# Nanobody design against a Ruegeria profundi HPt domain-containing protein

The target was an HPt domain-containing protein from Ruegeria profundi: MADLPLDADIFDTLQDTMGEGFVEDLVNTFLEEAPGLIKEMKAAMVVGDADKFRRGAHSLKSNANVFGATDLAKQARQLELGGLNSDNGPQIEALEDRYAEASAALIEWRDG

The starting nanobody, numbered sequentially along its chain, was: QVQLVESGGGLVQAGGSLRLSCAASGATSSLYIMTWFRQAPGKEREFVAAVNPRTGETTYLPSVKGRFTISRDNAKNTVYLQMSSLKPEDTAVYYCGGIGVNRGGFFEFIFYWGQGTQVTVSS

Modelled complex:
């Protein structure tokens, strides 16, 4: 069985540096703000704004790495490097799947 | 860009007191969560104390609660860790950490930490 969508070493190090209470604050902020990044990427696809698409992908990659959401970060990196292209539809769907997995794991950690 | 510089470490006897300072300098103006963590030789990093700017609340490692106090001087952009009733097991390099949030344009966490200051507590 695959491990949780979060890299345990990265996530444990975050807690050891910031404390569980502040990690919960970071998780809440990420869950609140990250859907907006994906929304901006989708809007950028519609209007053909390659710079906004790449910047949204970059920020999502950076934020995902904070929590060790490595699969989400990898998908965001692929979108950052590849930019706007004909494969963006399936790529965004995969990105949303990786976000759902990461967010569920973060919620389980916060609420469990 | 933010730089964090710790100071105030040193050698102290068990039962003694020290005040650590973490001076923040640089460009970023957003509200920051500020933390202290420590690392003793051969051990993992350990959270010590933090202040939550949203609520004003503080959190402490249970073993230091009641002995250590984190505080912030807004005018000096400095965070303090007042340590009292020090024990040999408090011996470590103490690091200040800070978290900025870039909300202009694209949301992004930004993390900062200093080079550390040595605290040694002798018996």
């Amino acid at each position: 069985m695959a491990d949780l969508p979060l890299d345990a070493d990265i996530f444990d190090t975050l807690q050891d540096t910031m404390g569980e209470g502040f990690v919960e604050d970071l998780v809440n902020t990420f869950l609140e703000e990250a859907p907006g990044l994906i929304k901006e990427m989708k809007a950028a696809m519609v209007v053909g704004d390659a710079d906004k698409f790449r910047r949204g992908a970059h920020s999502l990659k950076s934020n995902a790495n904070v929590f060790g959401a490595t699969d989400l970060a990898k998908q965001a990196r692929q979108l950052e490097l590849g930019g706007l292209n004909s494969d963006n539809g399936p790529q965004i769907e995969a990105l949303e799947d990786r976000y759902a997995e990461a967010s569920a794991a973060l919620i389980e950690w916060r609420d469990g | 860009q933010v730089q964090l510089v710790e100071s105030g470490g040193g050698l102290v006897q068990a039962g003694g007191s020290l005040r650590l300072s973490c001076a923040a300098s640089g460009a970023t103006s957003s509200l920051y969560i500020m933390t202290w963590f420590r690392q003793a030789p051969g051990k993992e990093r350990e959270f010590v104390a933090a202040v939550n700017p949203r609520t004003g609340e503080t959190t402490y490692l249970p073993s230091v609660k009641g002995r250590f106090t984190i505080s912030r001087d807004n005018a000096k952009n400095t965070v303090y860790l007042q340590m009292s009733s020090l024990k040999p097991e408090d011996t470590a390099v103490y690091y200040c950490g800070g978290i900025g949030v870039n909300r202009g344009g694209f949301f992004e966490f930004i993390f900062y930490w200093g080079q550390g200051t040595q605290v040694t507590v002798s018996s």

Every structure and binding outcome described here was computed, not measured.

## Candidate 1: T35V/A50L/I99T

With T35V/A50L/I99T, computed binding went down from the starting design. In CDR1, V35 still touched target M18, while L50 in CDR2 added target G21 to its contact with F22. In CDR3, the more polar T99 kept target L26 but traded M18 for F22. Framework F47 also lost its backbone hydrogen bond with target D16. No single swap could be blamed, and all were dropped.

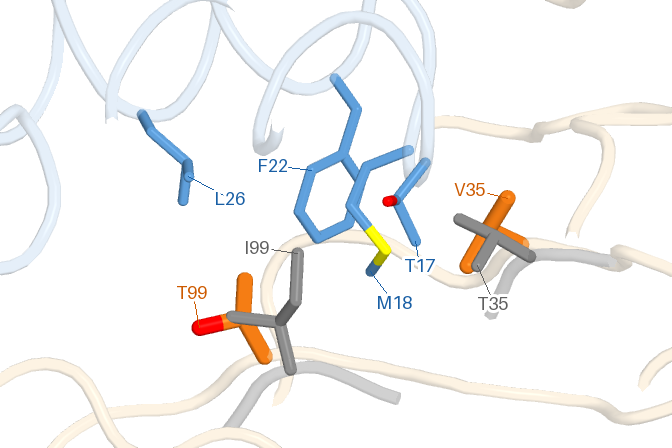
I99T and T35V near target T17, M18, F22 and L26, with old side chains gray, new ones orange and target residues blue. Dashes in these pictures mark polar contacts in a single prediction; the description keeps to bonds found in a majority of the models.

## Candidate 2: Y32W/R54K/T59K

Y32W/R54K/T59K was predicted to bind better and became the best design so far. In CDR1, Y32 had made no lasting contact, whereas the larger W32 lay against target D25, L26 and T29. In CDR2, K59 packed on target G21 and F22, where threonine had only grazed F22, and position 54 stayed out of contact. The added packing may have helped, but the swaps' contributions could not be separated.

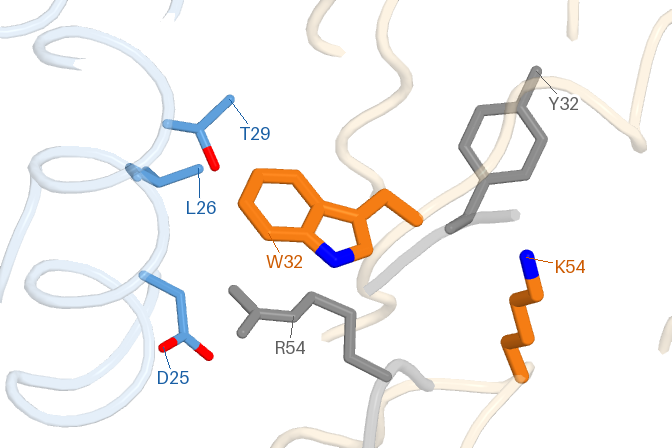
Y32W and R54K, with target D25, L26 and T29.

## Candidate 3: E57R/F107I/E108V

Computed binding fell sharply with E57R/F107I/E108V, and the swaps were discarded. In CDR2, R57 turned a like-charge encounter with target D25 into a salt bridge. In CDR3, however, I107 lost the ring's packing on target T29 and N63, and the nonpolar V108 could not keep the hydrogen bond to target S59. Those losses plausibly outweighed the better charge pairing.

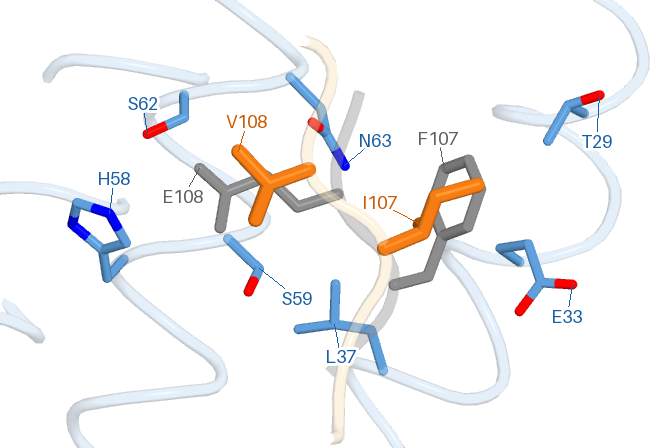
F107I and E108V among target T29, E33, L37, H58, S59, S62 and N63.

## Candidate 4: I99V

I99V made the nanobody much more likely to bind, by the model, and was carried forward. Isoleucine had touched target M18 and L26; valine touched only M18, which binder F111 now reached too. Binder F47 lost its contact with target T17. Removing one carbon may have eased crowding while keeping the site hydrophobic, though the contacts alone hardly explained so large a gain.

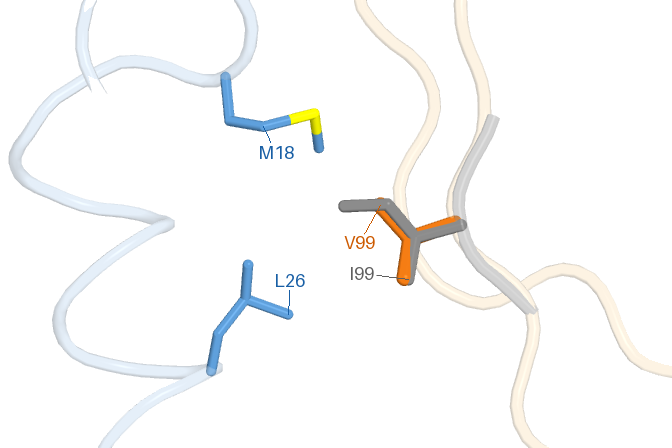
I99V beside target M18 and L26.

## Candidate 5: T35S

T35S was predicted to bind far worse than the best design so far and was not kept. Threonine had hydrogen-bonded to the backbone of target T17 and packed on M18. Serine did neither, despite its hydroxyl, and binder F47 lost its backbone bond with target D16. Threonine's methyl probably both supplied packing and helped aim the hydroxyl.

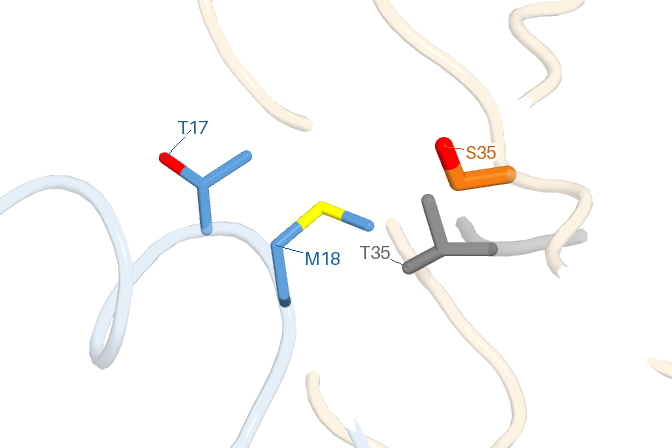
T35S next to target T17 and M18.

## Candidate 6: F106Y/F107M/F109R

F106Y/F107M/F109R drove computed binding steeply down and was rejected. The model could not place this nanobody reliably, so its contacts were unknown. The original CDR3 rings had covered a broad helical surface, with F109 against target L26, T29, F30, N63, V66 and F67. A charged arginine would be expected to suit that largely hydrophobic patch poorly, but it was not tested alone.

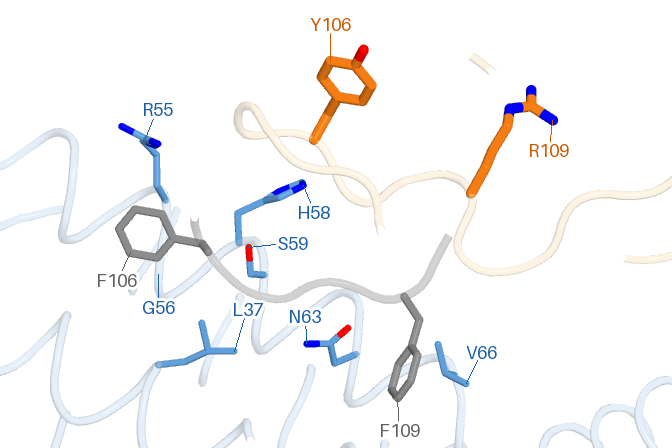
F109R and F106Y laid onto the earlier design's pose, with target L37, R55, G56, H58, S59, N63 and V66.

## Candidate 7: F107Y

With F107Y, the nanobody was much less likely to bind, by the model, so phenylalanine stayed. Tyrosine kept the packing on target T29 and E33 and the backbone hydrogen bond to N63, but no longer packed on N63. Binder R103 also lost its salt bridge with target E33. The site seemed to accommodate the extra hydroxyl poorly.

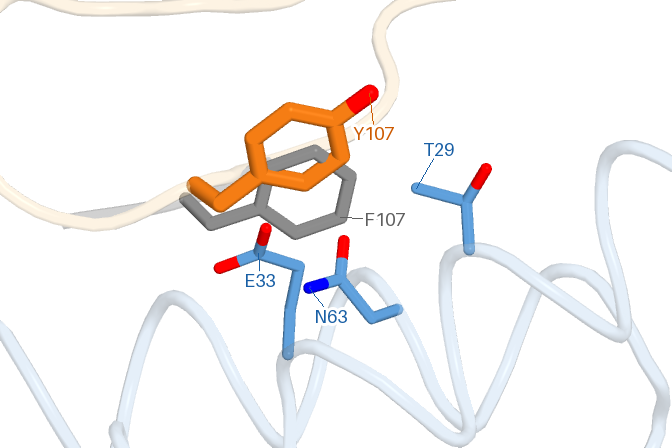
F107Y with target T29, E33 and N63.

## Candidate 8: W32M

W32M left computed binding about level and was not adopted. Methionine held on to target D25 and L26 but not T29. Binder I33 shifted from target M18 to L26, while binder V99 picked up L26 and W113 picked up M18. The indole ring was apparently dispensable.

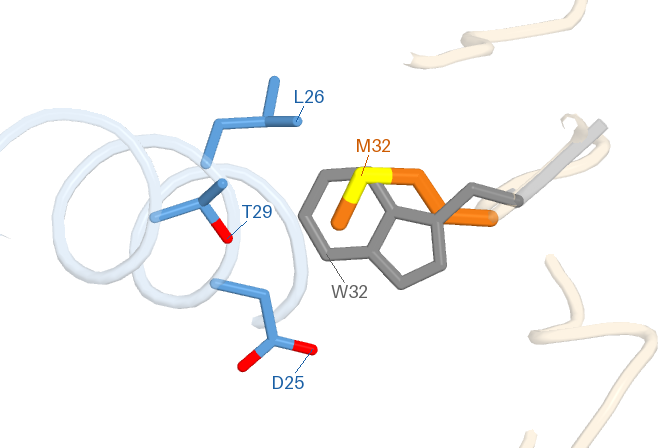
W32M alongside target D25, L26 and T29.

## Candidate 9: W32R

W32R was predicted to bind worse and was set aside. Arginine lost tryptophan's contacts with target D25, L26 and T29, and formed no steady salt bridge with D25 in return. Binder I33 again moved from target M18 to L26. A nearby opposite charge did not guarantee a pairing.

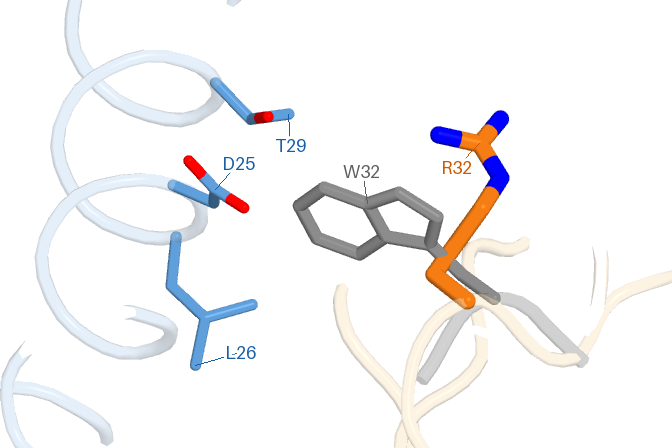
W32R near target D25, L26 and T29.

## Candidate 10: W32N

Computed binding was essentially unchanged by W32N, and tryptophan was retained. Like arginine, asparagine made no persistent target contact, although binder F107 now reached target F30 and L37. Lost packing at position 32 therefore could not by itself explain arginine's decline, and W32 looked less certain as the source of candidate 2's gain.

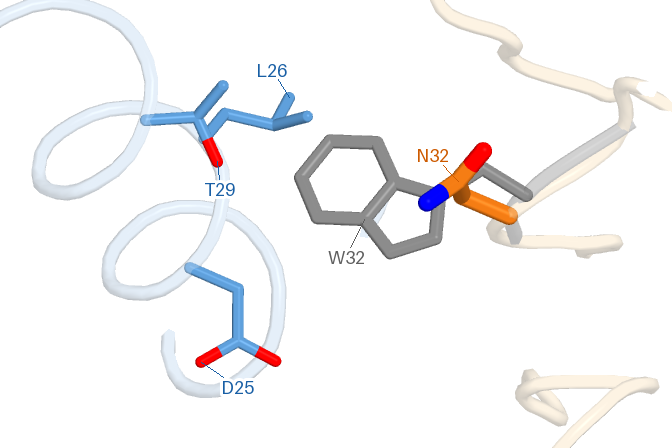
W32N, with target D25, L26 and T29.

## Candidate 11: W32L

W32L lowered computed binding greatly and was discarded. Leucine only brushed target L26 and T29, binder I33 lost target M18, and binder F47 stopped packing on target D16. Since both methionine and asparagine were tolerated, neither size nor hydrophobicity gave a simple rule, and the contacts left this drop unexplained.

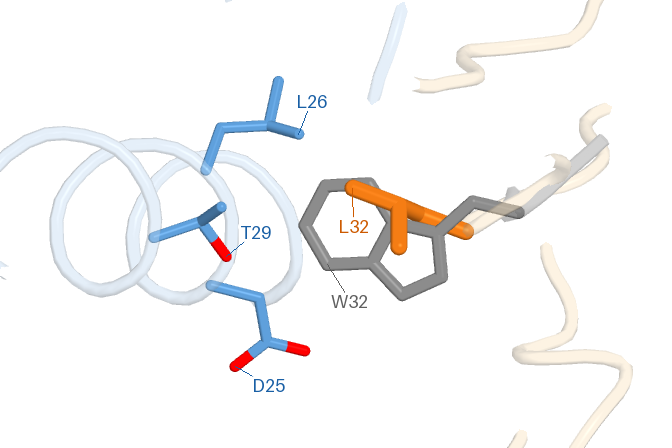
W32L beside target D25, L26 and T29.

## Candidate 12: R103G

R103G was about as likely to bind, by the model, as the best design so far, which stayed in place. Glycine removed this CDR3 residue's salt bridge with target E33 and offered nothing instead. The bridge apparently contributed little, as is common when water competes for charged groups. That also made its loss an unlikely explanation for the F107Y result.

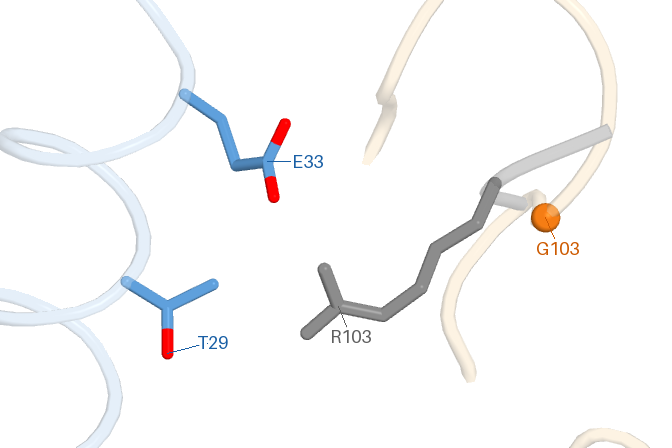
R103G near target T29 and E33.

## Candidate 13: F109L

Computed binding went down with F109L, so the swap was dropped. Leucine kept target L26 and F67 and the backbone hydrogen bond to N63, but gave up packing on T29, F30, N63 and V66. Binder F107 and F111 took up nearby contacts, while binder E108 lost its hydrogen bond to target S59. This patch seemed to need the breadth of a ring as well as hydrophobicity.

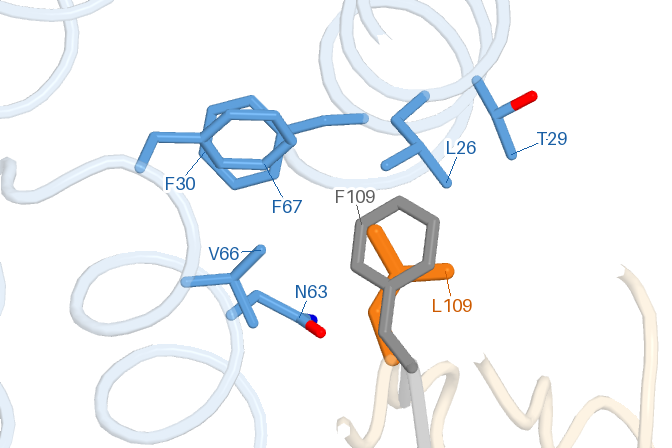
F109L against target L26, T29, F30, N63, V66 and F67.

## Candidate 14: R103N/F106W/F111N

R103N/F106W/F111N was predicted to bind much worse and was abandoned. No trustworthy pose emerged. Previously, binder F106 had sat against target L37, E40, K52, R55 and G56, and binder F111 against L14, M18 and V66. Because position 103 had tolerated glycine, the likelier causes were a bulkier ring at 106 or a polar group in the hydrophobic site of 111, though neither was isolated.

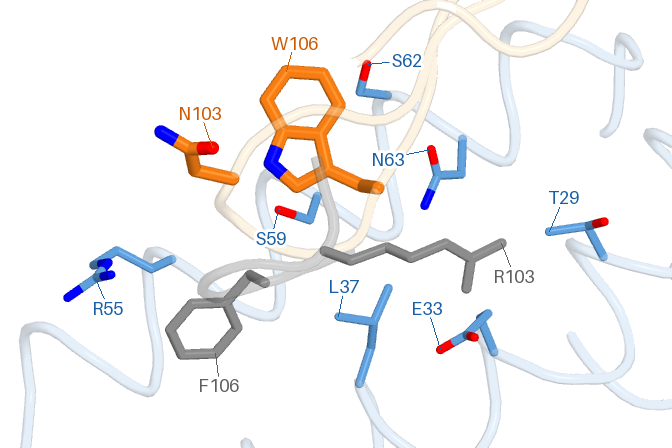
F106W and R103N laid onto the earlier design's pose, with target T29, E33, L37, R55, S59, S62 and N63.

## Candidate 15: T35G

T35G brought a large fall in computed binding and was not kept. Glycine lost both the hydrogen bond to the target T17 backbone and the packing on M18. As with serine, binder F47 lost its backbone bond with target D16, suggesting that threonine helped hold the neighboring framework against the target.

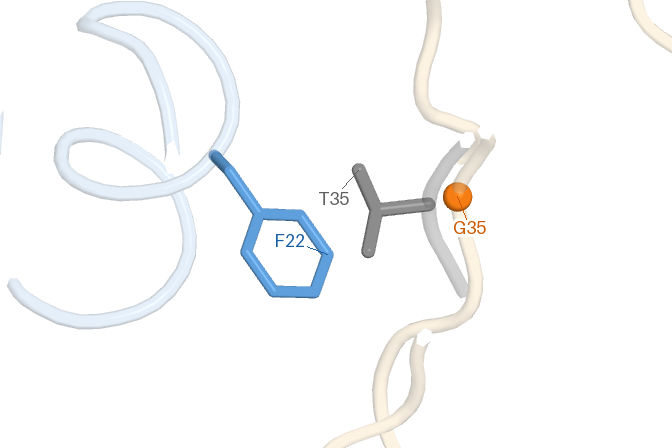
T35G with target F22, the old binder laid onto the new pose.

## Candidate 16: P53L

P53L raised computed binding and became the best design so far. Neither proline nor leucine at this CDR2 position made steady contact with the target, so the contacts did not explain the gain. Releasing proline's backbone constraint might have helped the loop settle.

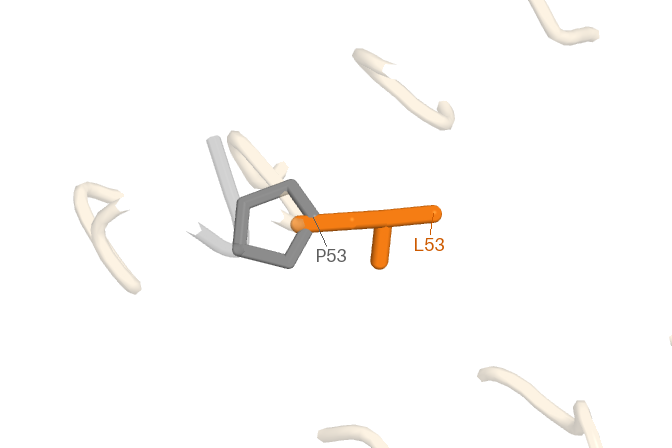
P53L, with no target residue close enough to be drawn.

## Candidate 17: W32Y/A50I/E108H

W32Y/A50I/E108H was far less likely to bind, by the model, and was rejected. Y32 only skimmed target F22 and L26, where tryptophan had packed on D25 and L26. The bulkier I50 added target M18, but binder N52 and E57 lost target F22, possibly through crowding. H108 kept the hydrogen bond to target S59 and lost the one to S62. Any of these swaps could have contributed.

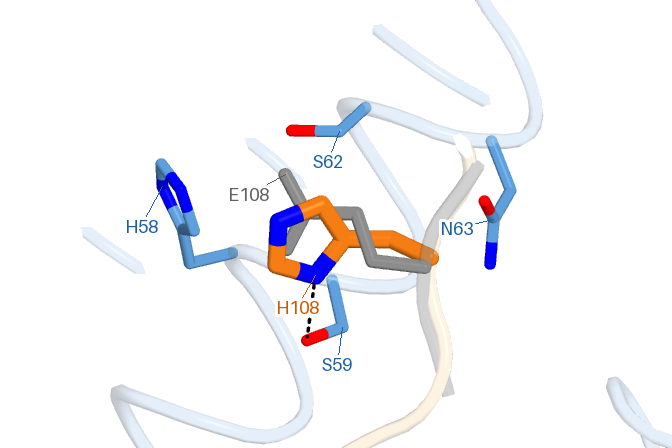
E108H with target H58, S59, S62 and N63.

## The final design and what the predictions favor

The best design overall was candidate 16, carrying Y32W/P53L/R54K/T59K/I99V. It had a confidently modelled interface and was predicted to bind far better than the start.

Its sequence was: QVQLVESGGGLVQAGGSLRLSCAASGATSSLWIMTWFRQAPGKEREFVAAVNLKTGETKYLPSVKGRFTISRDNAKNTVYLQMSSLKPEDTAVYYCGGVGVNRGGFFEFIFYWGQGTQVTVSS

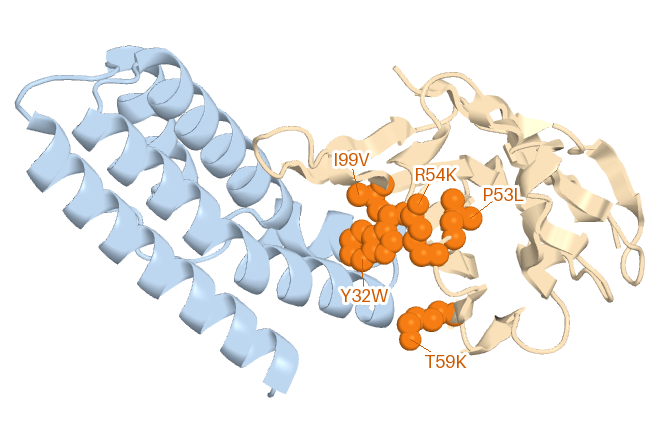
The final complex, with the target pale blue, the binder pale orange and side chains that differ from the start as orange spheres.

The predictions favored a row of CDR3 phenylalanines on the target's helices: F106 at target L37 and G56, F107 at T29 and N63, F109 in the patch around F30 and F67, and F111 at L14, M18 and V66. Single swaps supported F107 and F109 directly, while F106 and F111 were changed only in combinations. Between the rings, binder E108 hydrogen-bonded to target S59 and S62, and both candidates that replaced it were predicted to bind far worse, though each carried other swaps.

Around target M18, the model preferred compact, branched side chains: valine at binder position 99, and threonine at 35 to combine packing with a backbone hydrogen bond. Binder F47 secured the adjoining stretch at target D16. CDR2 covered target F22 with A50, N52, E57 and K59, and leucine was favored over proline at 53 despite making no contact. Position 32 accepted tryptophan, methionine or asparagine.

The predictions argued against shrinking T35, adding a hydroxyl to F107, replacing the ring of F109, or putting leucine or arginine at binder position 32. Well-fitted packing appeared to matter more than salt bridges, since the one to target E33 was dispensable and a new one to D25 did not rescue its candidate.